# Side-chain substitutions in a minibinder against an SCP-2 family protein

The target is an SCP-2 sterol transfer family protein from Gammaproteobacteria.

Target sequence: MNGIEECRFAGNGSRQESAPLLEIFSEAWMLEYARLWNAEEAMVRELTRQRFNAVVGYGFPDAPAPKSMLVVVRGVVENAGRYDGRELDWDLRAAPMDWVKWLDQGFDLSNLLIAVGSDRLQVRKGDHRRILRKPPLVAALLRAFALMRDAQRACAGRESMVKFRRRD

Starting binder sequence: MSEEDKDPELFKEFIREVEKVVGPFVDRNVKKNKKKGKKVSKKQREAYEKILNYFKEGKYDEELLNELSKIADPEDYKAVKKFLGFD

Predicted complex (target, then binder):
């Protein structure tokens, strides 16, 4: 392998940092996130046991609507993509810089507590306090947040894999 | 709250997450005390243990806030208090 074509004209993640930002919550990003979610067996098993059903919107504070949505039925993602206007159970908004920072550095329970309490992660719809009373559900949903990092990396990795023809 | 009511694997992960919440508060105070030549106080260690147990039990009341106030930075305390619905 004579190197990644993206490194020579577009490169890896750092040389494409704005591209990953521009792709967060894109349709491709949401499809990969759904795949990763459904592959996370212990998380899905717990969400299924809890009969977790939700239409979750993800977006930014300055937009009138979320950019994307995830439809979860009994813990399994059954639909993912652009927000289509349907009624949401959860509406999650944060500045693009905050989403990127959390995905890069990790998002644990302490980050969640601080982010929501300081209004950096806005829960515009949804009752996060009700979820807190069920510790294993909290752990499952935090793992779901952690999978966003993997989705982001998989989307960046896919661009790198598109690179290559023979290098001349 | 009984341990029998939880998925054992996810309960272990929740405990690790709670330790990540409480541990940084203690670690920050330990680092501050080491720079001043002091050790973490018995009261701070006791507050840590109580907070950990409250999270493990899913018990989020004024007692949790009281213990958190003993070890958390004021800004962190304010954010957690608001998150829990006490503001």
């Amino acid at each position: 392998m004579n190197g990644i074509e993206e490194c020579r004209f577009a490169g890896n993640g750092s040389r494409q940092e704005s591209a990953p930002l521009l792709e967060i919550f894109s349709e491709a990003w949401m499809l990969e996130y759904a795949r990763l979610w459904n592959a996370e067996e212990a998380m899905v098993r717990e969400l299924t046991r809890q009969r977790f059903n939700a239409v979750v919107g993800y977006g930014f504070p300055d937009a009138p609507a979320p950019k994307s949505m995830l439809v979860v039925v009994r813990g399994v993602v059954e639909n993912a993509g652009r927000y289509d206007g349907r009624e949401l159970d959860w509406d999650l908004r944060a500045a693009p810089m905050d989403w990127v920072k959390w995905l890069d550095q990790g998002f644990d329970l302490s980050n969640l507590l601080i982010a929501v309490g300081s209004d950096r992660l806005q829960v515009r719809k949804g009752d996060h306090r009700r979820i807190l009373r069920k510790p294993p559900l909290v752990a499952a949903l935090l793992r779901a947040f952690a999978l966003m990092r993997d989705a982001q990396r998989a989307c960046a990795g896919r661009e790198s894999m598109v690179k290559f023809r023979r290098r001349d | 709250m009984s341990e029998e009511d939880k998925d054992p694997e996810l309960f272990k992960e929740f405990i690790r997450e709670v330790e990540k919440v409480v541990g940084p508060f203690v670690d920050r105070n330990v680092k501050k005390n080491k720079k001043k030549g002091k050790k973490v106080s018995k009261k701070q260690r006791e507050a840590y243990e109580k907070i950990l147990n409250y999270f493990k039990e899913g018990k989020y009341d004024e007692e949790l806030l009281n213990e958190l106030s003993k070890i958390a930075d004021p800004e962190d305390y304010k954010a957690v208090k608001k998150f829990l619905g006490f503001d």

Every structure and binding outcome here is predicted by computation, and none has been measured.

## 1. E13K and K82S

With E13K and K82S in place, the target is predicted to be engaged less well than by the starting design. Binder E13, on helix 2, forms a salt bridge with target R143, while K82, on helix 5, rests against target G117 and hydrogen-bonds through its backbone to R129. The mutant cannot be placed reliably on the target. Lysine facing arginine may be repulsive, but the two effects cannot be separated. The starting sequence remains the working design.

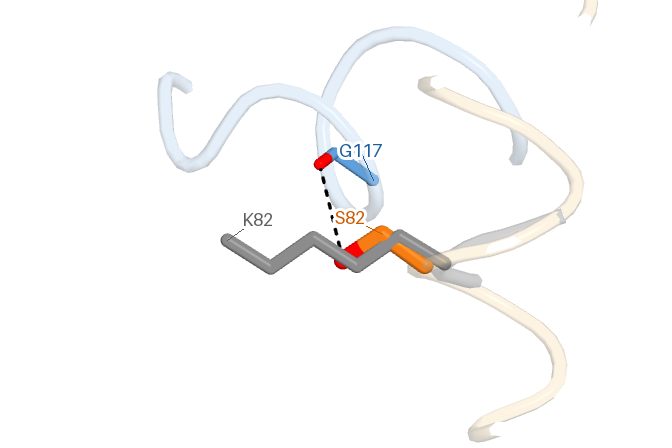
K82S beside target G117, with the old side chain gray, the new one orange and the target blue. Dashes in these pictures mark polar contacts in a single prediction; only those that persist from model to model count as bonds in the text.

## 2. L10G and G85N

For the L10G and G85N mutant, the modelled interface binds worse. Binder L10, on helix 2, lies against target E46, A140 and R143, and loop residue G85 only grazes target R129. No dependable binding mode emerges afterwards. Glycine at 10 removes a hydrophobic side chain and may loosen the helix, though asparagine could also strain the loop.

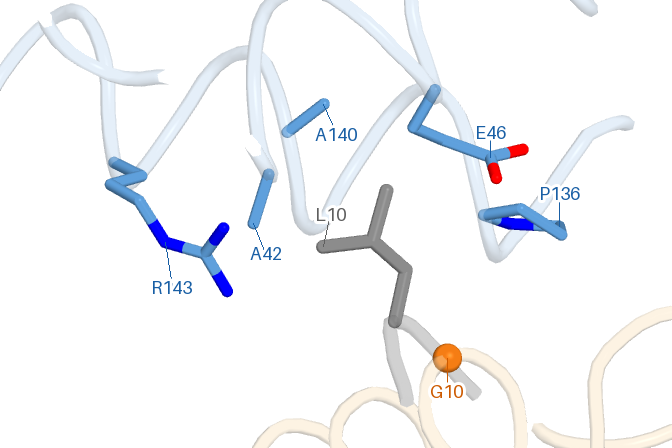
L10G among target A42, E46, P136, A140 and R143.

## 3. F14M

Modelled with the target, F14M seems about as good a binder as the working design, and it is not kept. The original ring, on helix 2, covers target P135, V138 and A139, whereas methionine finds no lasting partner. Binder K6 also leaves target P136, and binder E17 loses its hydrogen bond to the target's L109 backbone. The contacts do not explain why these losses cost so little.

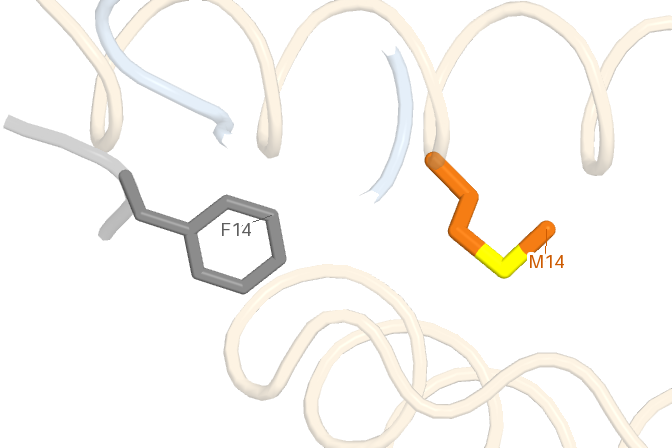
F14M, with the old binder superimposed on the new pose.

## 4. L84P

For L84P, we'd expect weaker binding than the working design's. Binder L84, at the end of helix 5, only brushes target R129 and L132, yet the mutant has no convincing position on the target. Proline lacks a backbone amide hydrogen and may distort this turn, or the leucine may be needed for the binder's own packing.

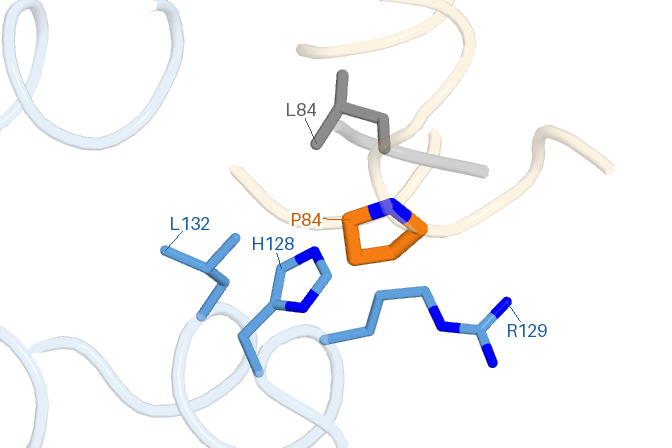
L84P near target H128, R129 and L132.

## 5. L10Y and F83Y

With L10Y and F83Y, predicted engagement of the target is poorer. In the working design, L10 meets target E46, A140 and R143. Binder F83, on helix 5, nestles among target L113, V116, H128 and L132, its backbone hydrogen-bonding to H128 and R129. The mutant complex is too uncertain to read. A hydroxyl in that largely nonpolar pocket could be costly, as could the extra bulk at 10.

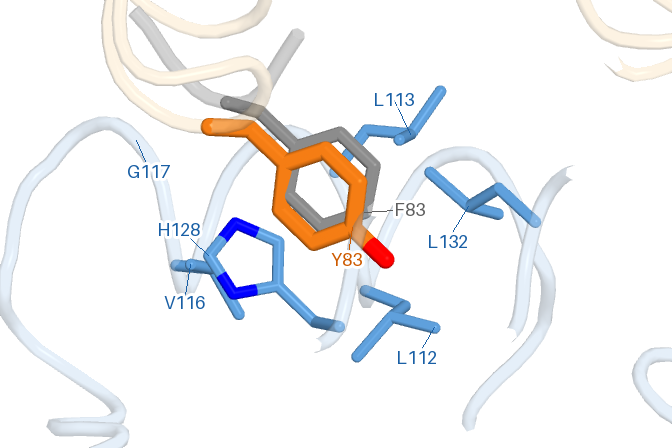
F83Y among target L112, L113, V116, G117, H128 and L132.

## 6. K56W

The K56W interface is computed to bind worse. Binder K56, on helix 3, makes only glancing contact with target P135, and with tryptophan there the binder finds no clear orientation. So slight a contact does not account for the decline, although a large aromatic ring may be hard to accommodate in place of a flexible, charged chain.

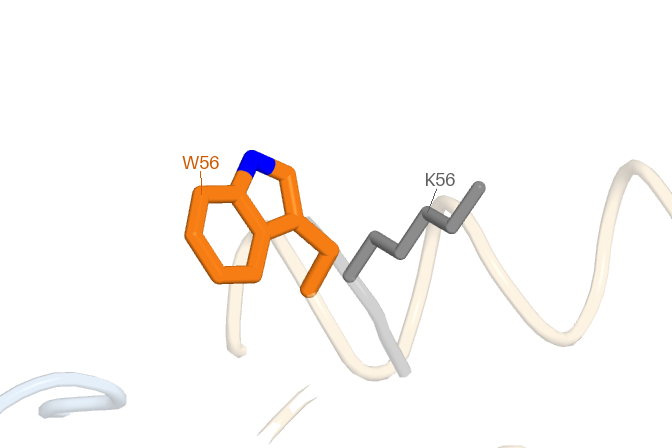
Close-up of K56W on the binder.

## 7. L84Q

In the modelled complex, L84Q appears to be a weaker binder. Leucine's light contact with target R129 and L132 gives way to an unresolved arrangement. Glutamine is comfortable in helices, so the loss of leucine's hydrophobic side chain would explain this and L84P together better than helix breaking alone.

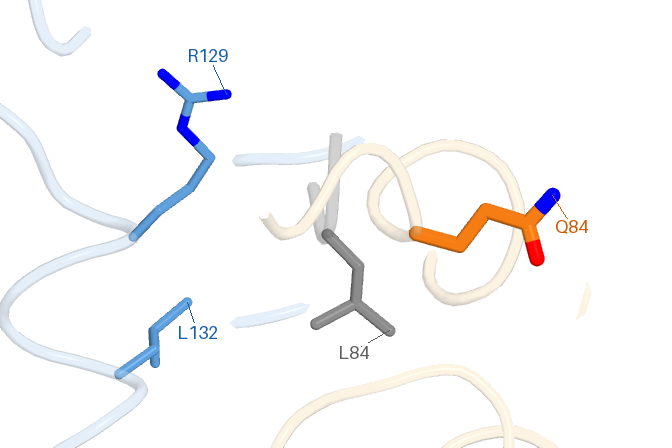
L84Q beside target R129 and L132.

## 8. K82L and G85R

For K82L with G85R, binding is expected to fall below the working design's. Binder K82 contacts target G117 and R129, and G85 sits at the fringe of R129, but the mutant's contacts cannot be assigned. Arginine at 85 might repel that target arginine, or leucine might be a poor replacement at 82.

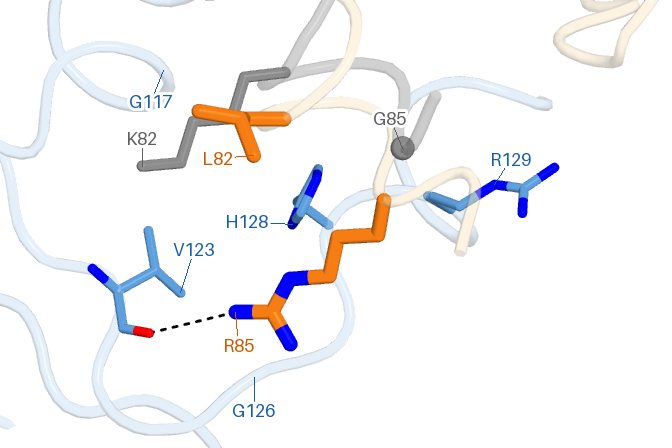
K82L and G85R with target G117, V123, G126, H128 and R129.

## 9. D7P and L84R

With D7P and L84R in place, the target is held less well in the prediction. Binder D7, in a loop, forms a salt bridge with target R45 that proline cannot make. Arginine at 84 replaces the leucine near target R129 and L132. No trustworthy pose results, and either substitution could be responsible.

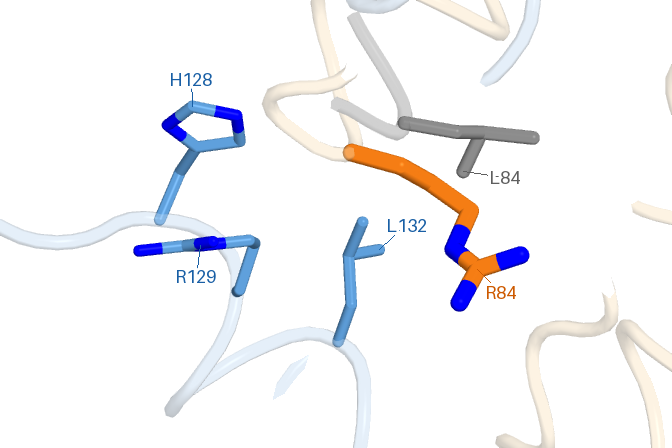
L84R near target H128, R129 and L132.

## 10. F55I and L84E

For the F55I and L84E mutant, the predicted interface is weaker. Binder F55, on helix 3, leans on target L109, and L84 skims R129 and L132. The mutant's placement is uncertain, but isoleucine may lack the ring's reach. Glutamate might in principle pair with target R129, yet this mutant fares worse, like the others lacking L84.

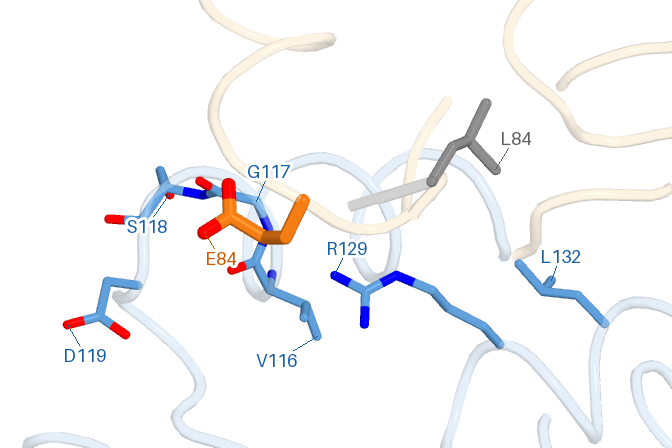
L84E overlaid on the earlier design's pose, with target residues including V116, R129 and L132.

## 11. G58Y and K82Q

The G58Y and K82Q mutant models as a poorer binder. Binder G58, in a loop, lies just within reach of target L132 and P135, while K82 contacts G117 and R129. The mutant settles into no well-defined complex. Tyrosine may crowd the loop or the lysine may matter, but K82 has only been changed alongside other residues.

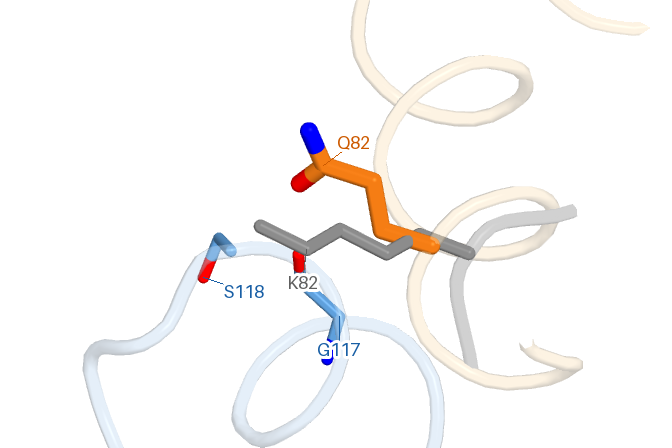
K82Q beside target G117 and S118.

## 12. E17Q

For E17Q, we'd expect far stronger binding than that of the working design, still the starting sequence. Binder E17, on helix 2, lies against target D108, L109 and L142 and hydrogen-bonds to the L109 backbone. Glutamine keeps that bond and the packing on D108 and L109, though not on L142. The likely benefit is the removal of a negative charge beside the acidic D108, with little change in length.

The gain comes despite the loss of binder E13's salt bridge to target R143, binder Y60's hydrogen bond to the L132 backbone, and binder A79's contact with I114. E17Q is carried forward.

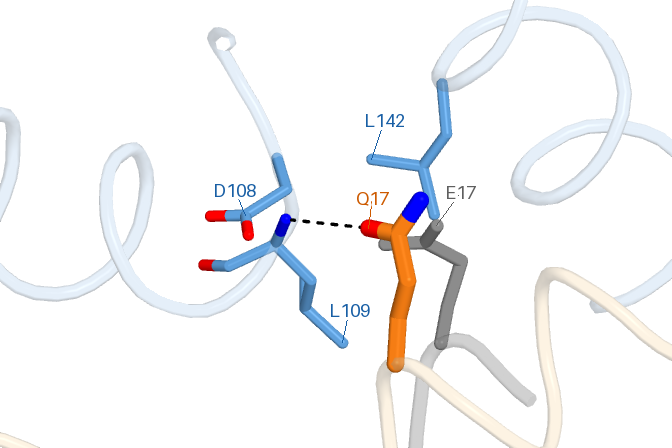
E17Q with target D108, L109 and L142.

## 13. D7L and A79I

With D7L and A79I added, the target is predicted to be engaged better. Binder D7 by now only grazes target E46, and leucine there has no persistent partner. On helix 5, A79 scarcely reaches target L113, whereas isoleucine packs against both L113 and G117. Fuller hydrophobic packing at 79 is the plausible source, although neither substitution is tested alone. Both join the working design.

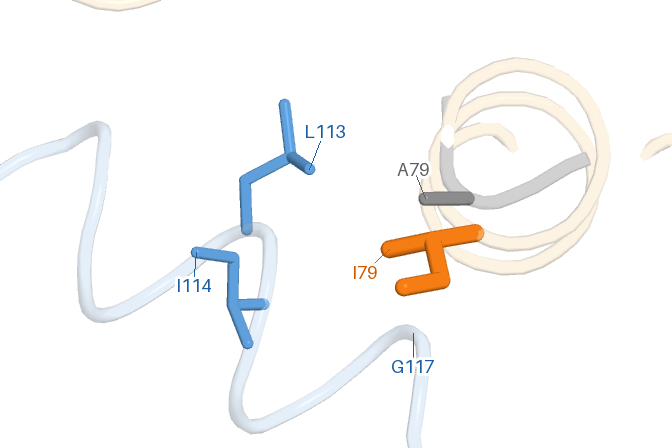
A79I beside target L113, I114 and G117.

## 14. Q17D

For Q17D, the computed interface binds far worse. Aspartate still touches target L109, but it loses glutamine's hydrogen bond to that backbone and puts a negative charge close to target D108. A new contact between binder F83 and target L112 does not compensate. With both acids inferior to glutamine, repulsion is the likely common cause, and aspartate's shorter reach may add to it. Q17 stays.

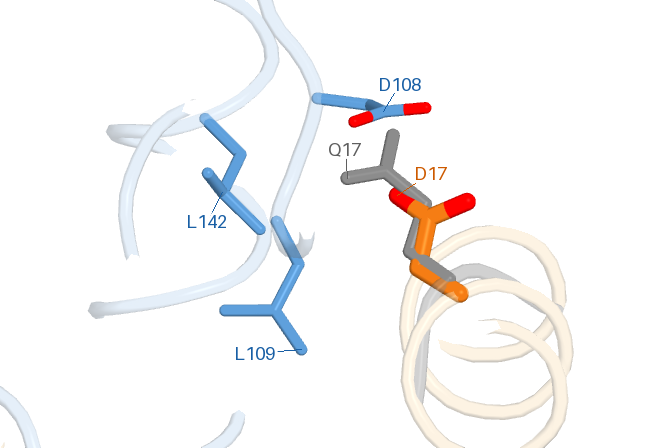
Q17D with target D108, L109 and L142.

## 15. F14Y and E57Q

Modelled in complex, the F14Y and E57Q mutant seems much the same as the working design. Tyrosine retains the contacts with target P135, V138 and A139 and adds L142. On helix 3, binder E57 brushes target P135, and glutamine brushes R133 as well. Meanwhile a hydrogen bond from binder Y60's backbone to target R133 disappears, so gains and losses may cancel. Neither substitution is kept.

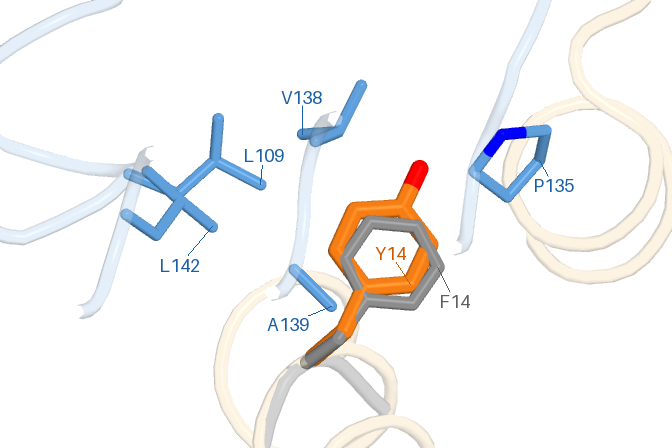
F14Y among target L109, P135, V138, A139 and L142.

## 16. P24G and V40P

For P24G with V40P, we'd expect binding stronger than the working design's. Neither position has a sustained contact with the target before or after, so the contacts offer no explanation. Removing a proline from helix 2 or stiffening the loop at 40 might help the binder present its surface. Both substitutions are carried forward.

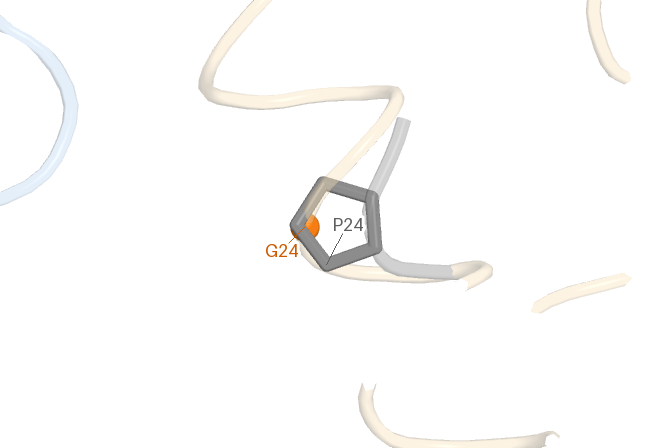
Close-up of P24G on the binder.

## 17. F14Y and V21L

With F14Y and V21L in place, the target is predicted to be engaged about as well as by the working design. Tyrosine keeps target V138 and A139 and trades P135 for L142. Further along helix 2, leucine keeps valine's contacts with target L109 and S110 and also reaches L113, while binder Y60 gains a hydrogen bond to the target's L132 backbone. The added contacts bring no evident benefit, and neither substitution is kept.

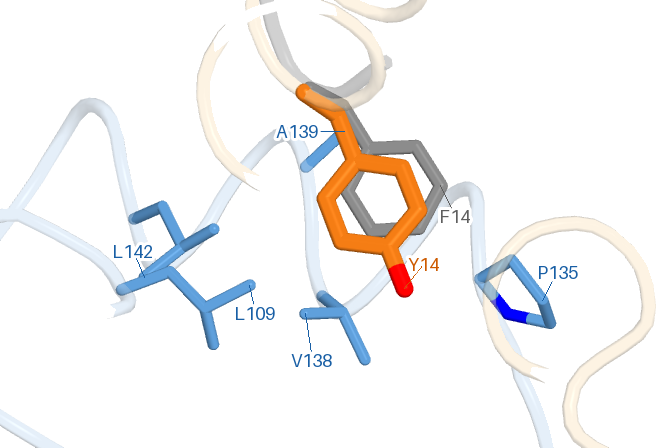
F14Y with target L109, P135, V138, A139 and L142.

## The final design and what the target wants

The best design is mutant 16, which carries D7L, E17Q, P24G, V40P and A79I. It is predicted to bind far better than the start, with a confidently modelled interface.

Final binder sequence: MSEEDKLPELFKEFIRQVEKVVGGFVDRNVKKNKKKGKKPSKKQREAYEKILNYFKEGKYDEELLNELSKIADPEDYKIVKKFLGFD

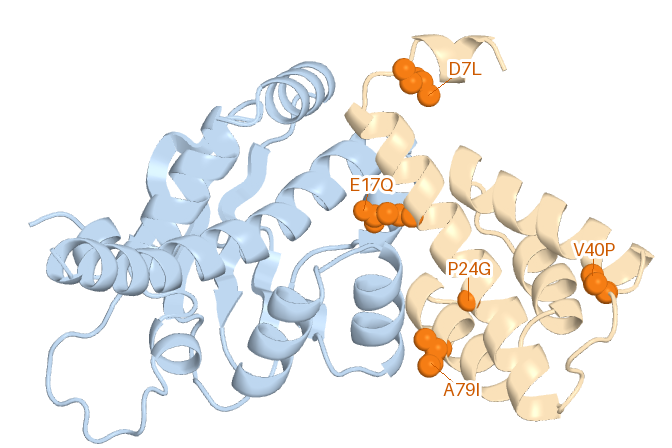
The whole final complex, with the target pale blue, the binder pale orange and side chains that differ from the start as orange spheres.

The predictions favor, most clearly, a neutral polar side chain at binder position 17, long enough to hydrogen-bond to the target's L109 backbone. Glutamine serves, and acids are best avoided this close to target D108, which forms a salt bridge with binder K20 in the final model.

Around that site they favor mostly hydrophobic packing. On binder helix 2, L10 meets target A139, A140 and R143, F14 covers P135, V138 and A139, and V21 meets L109 and S110. Methionine or tyrosine at 14 and leucine at 21 appear tolerated, without clear gain. Binder F55, I79, V80 and F83 converge on target L113, with isoleucine probably preferable to alanine at 79. Binder F83 also reaches target V116, H128 and L132, flanked by binder Y60 on L132 and K82 on G117.

The predictions also favor keeping binder L84 and K56, where single substitutions hurt although the original residues hardly touch the target. Keeping L10, K82 and F83 is prudent too, though that evidence comes only from double mutants.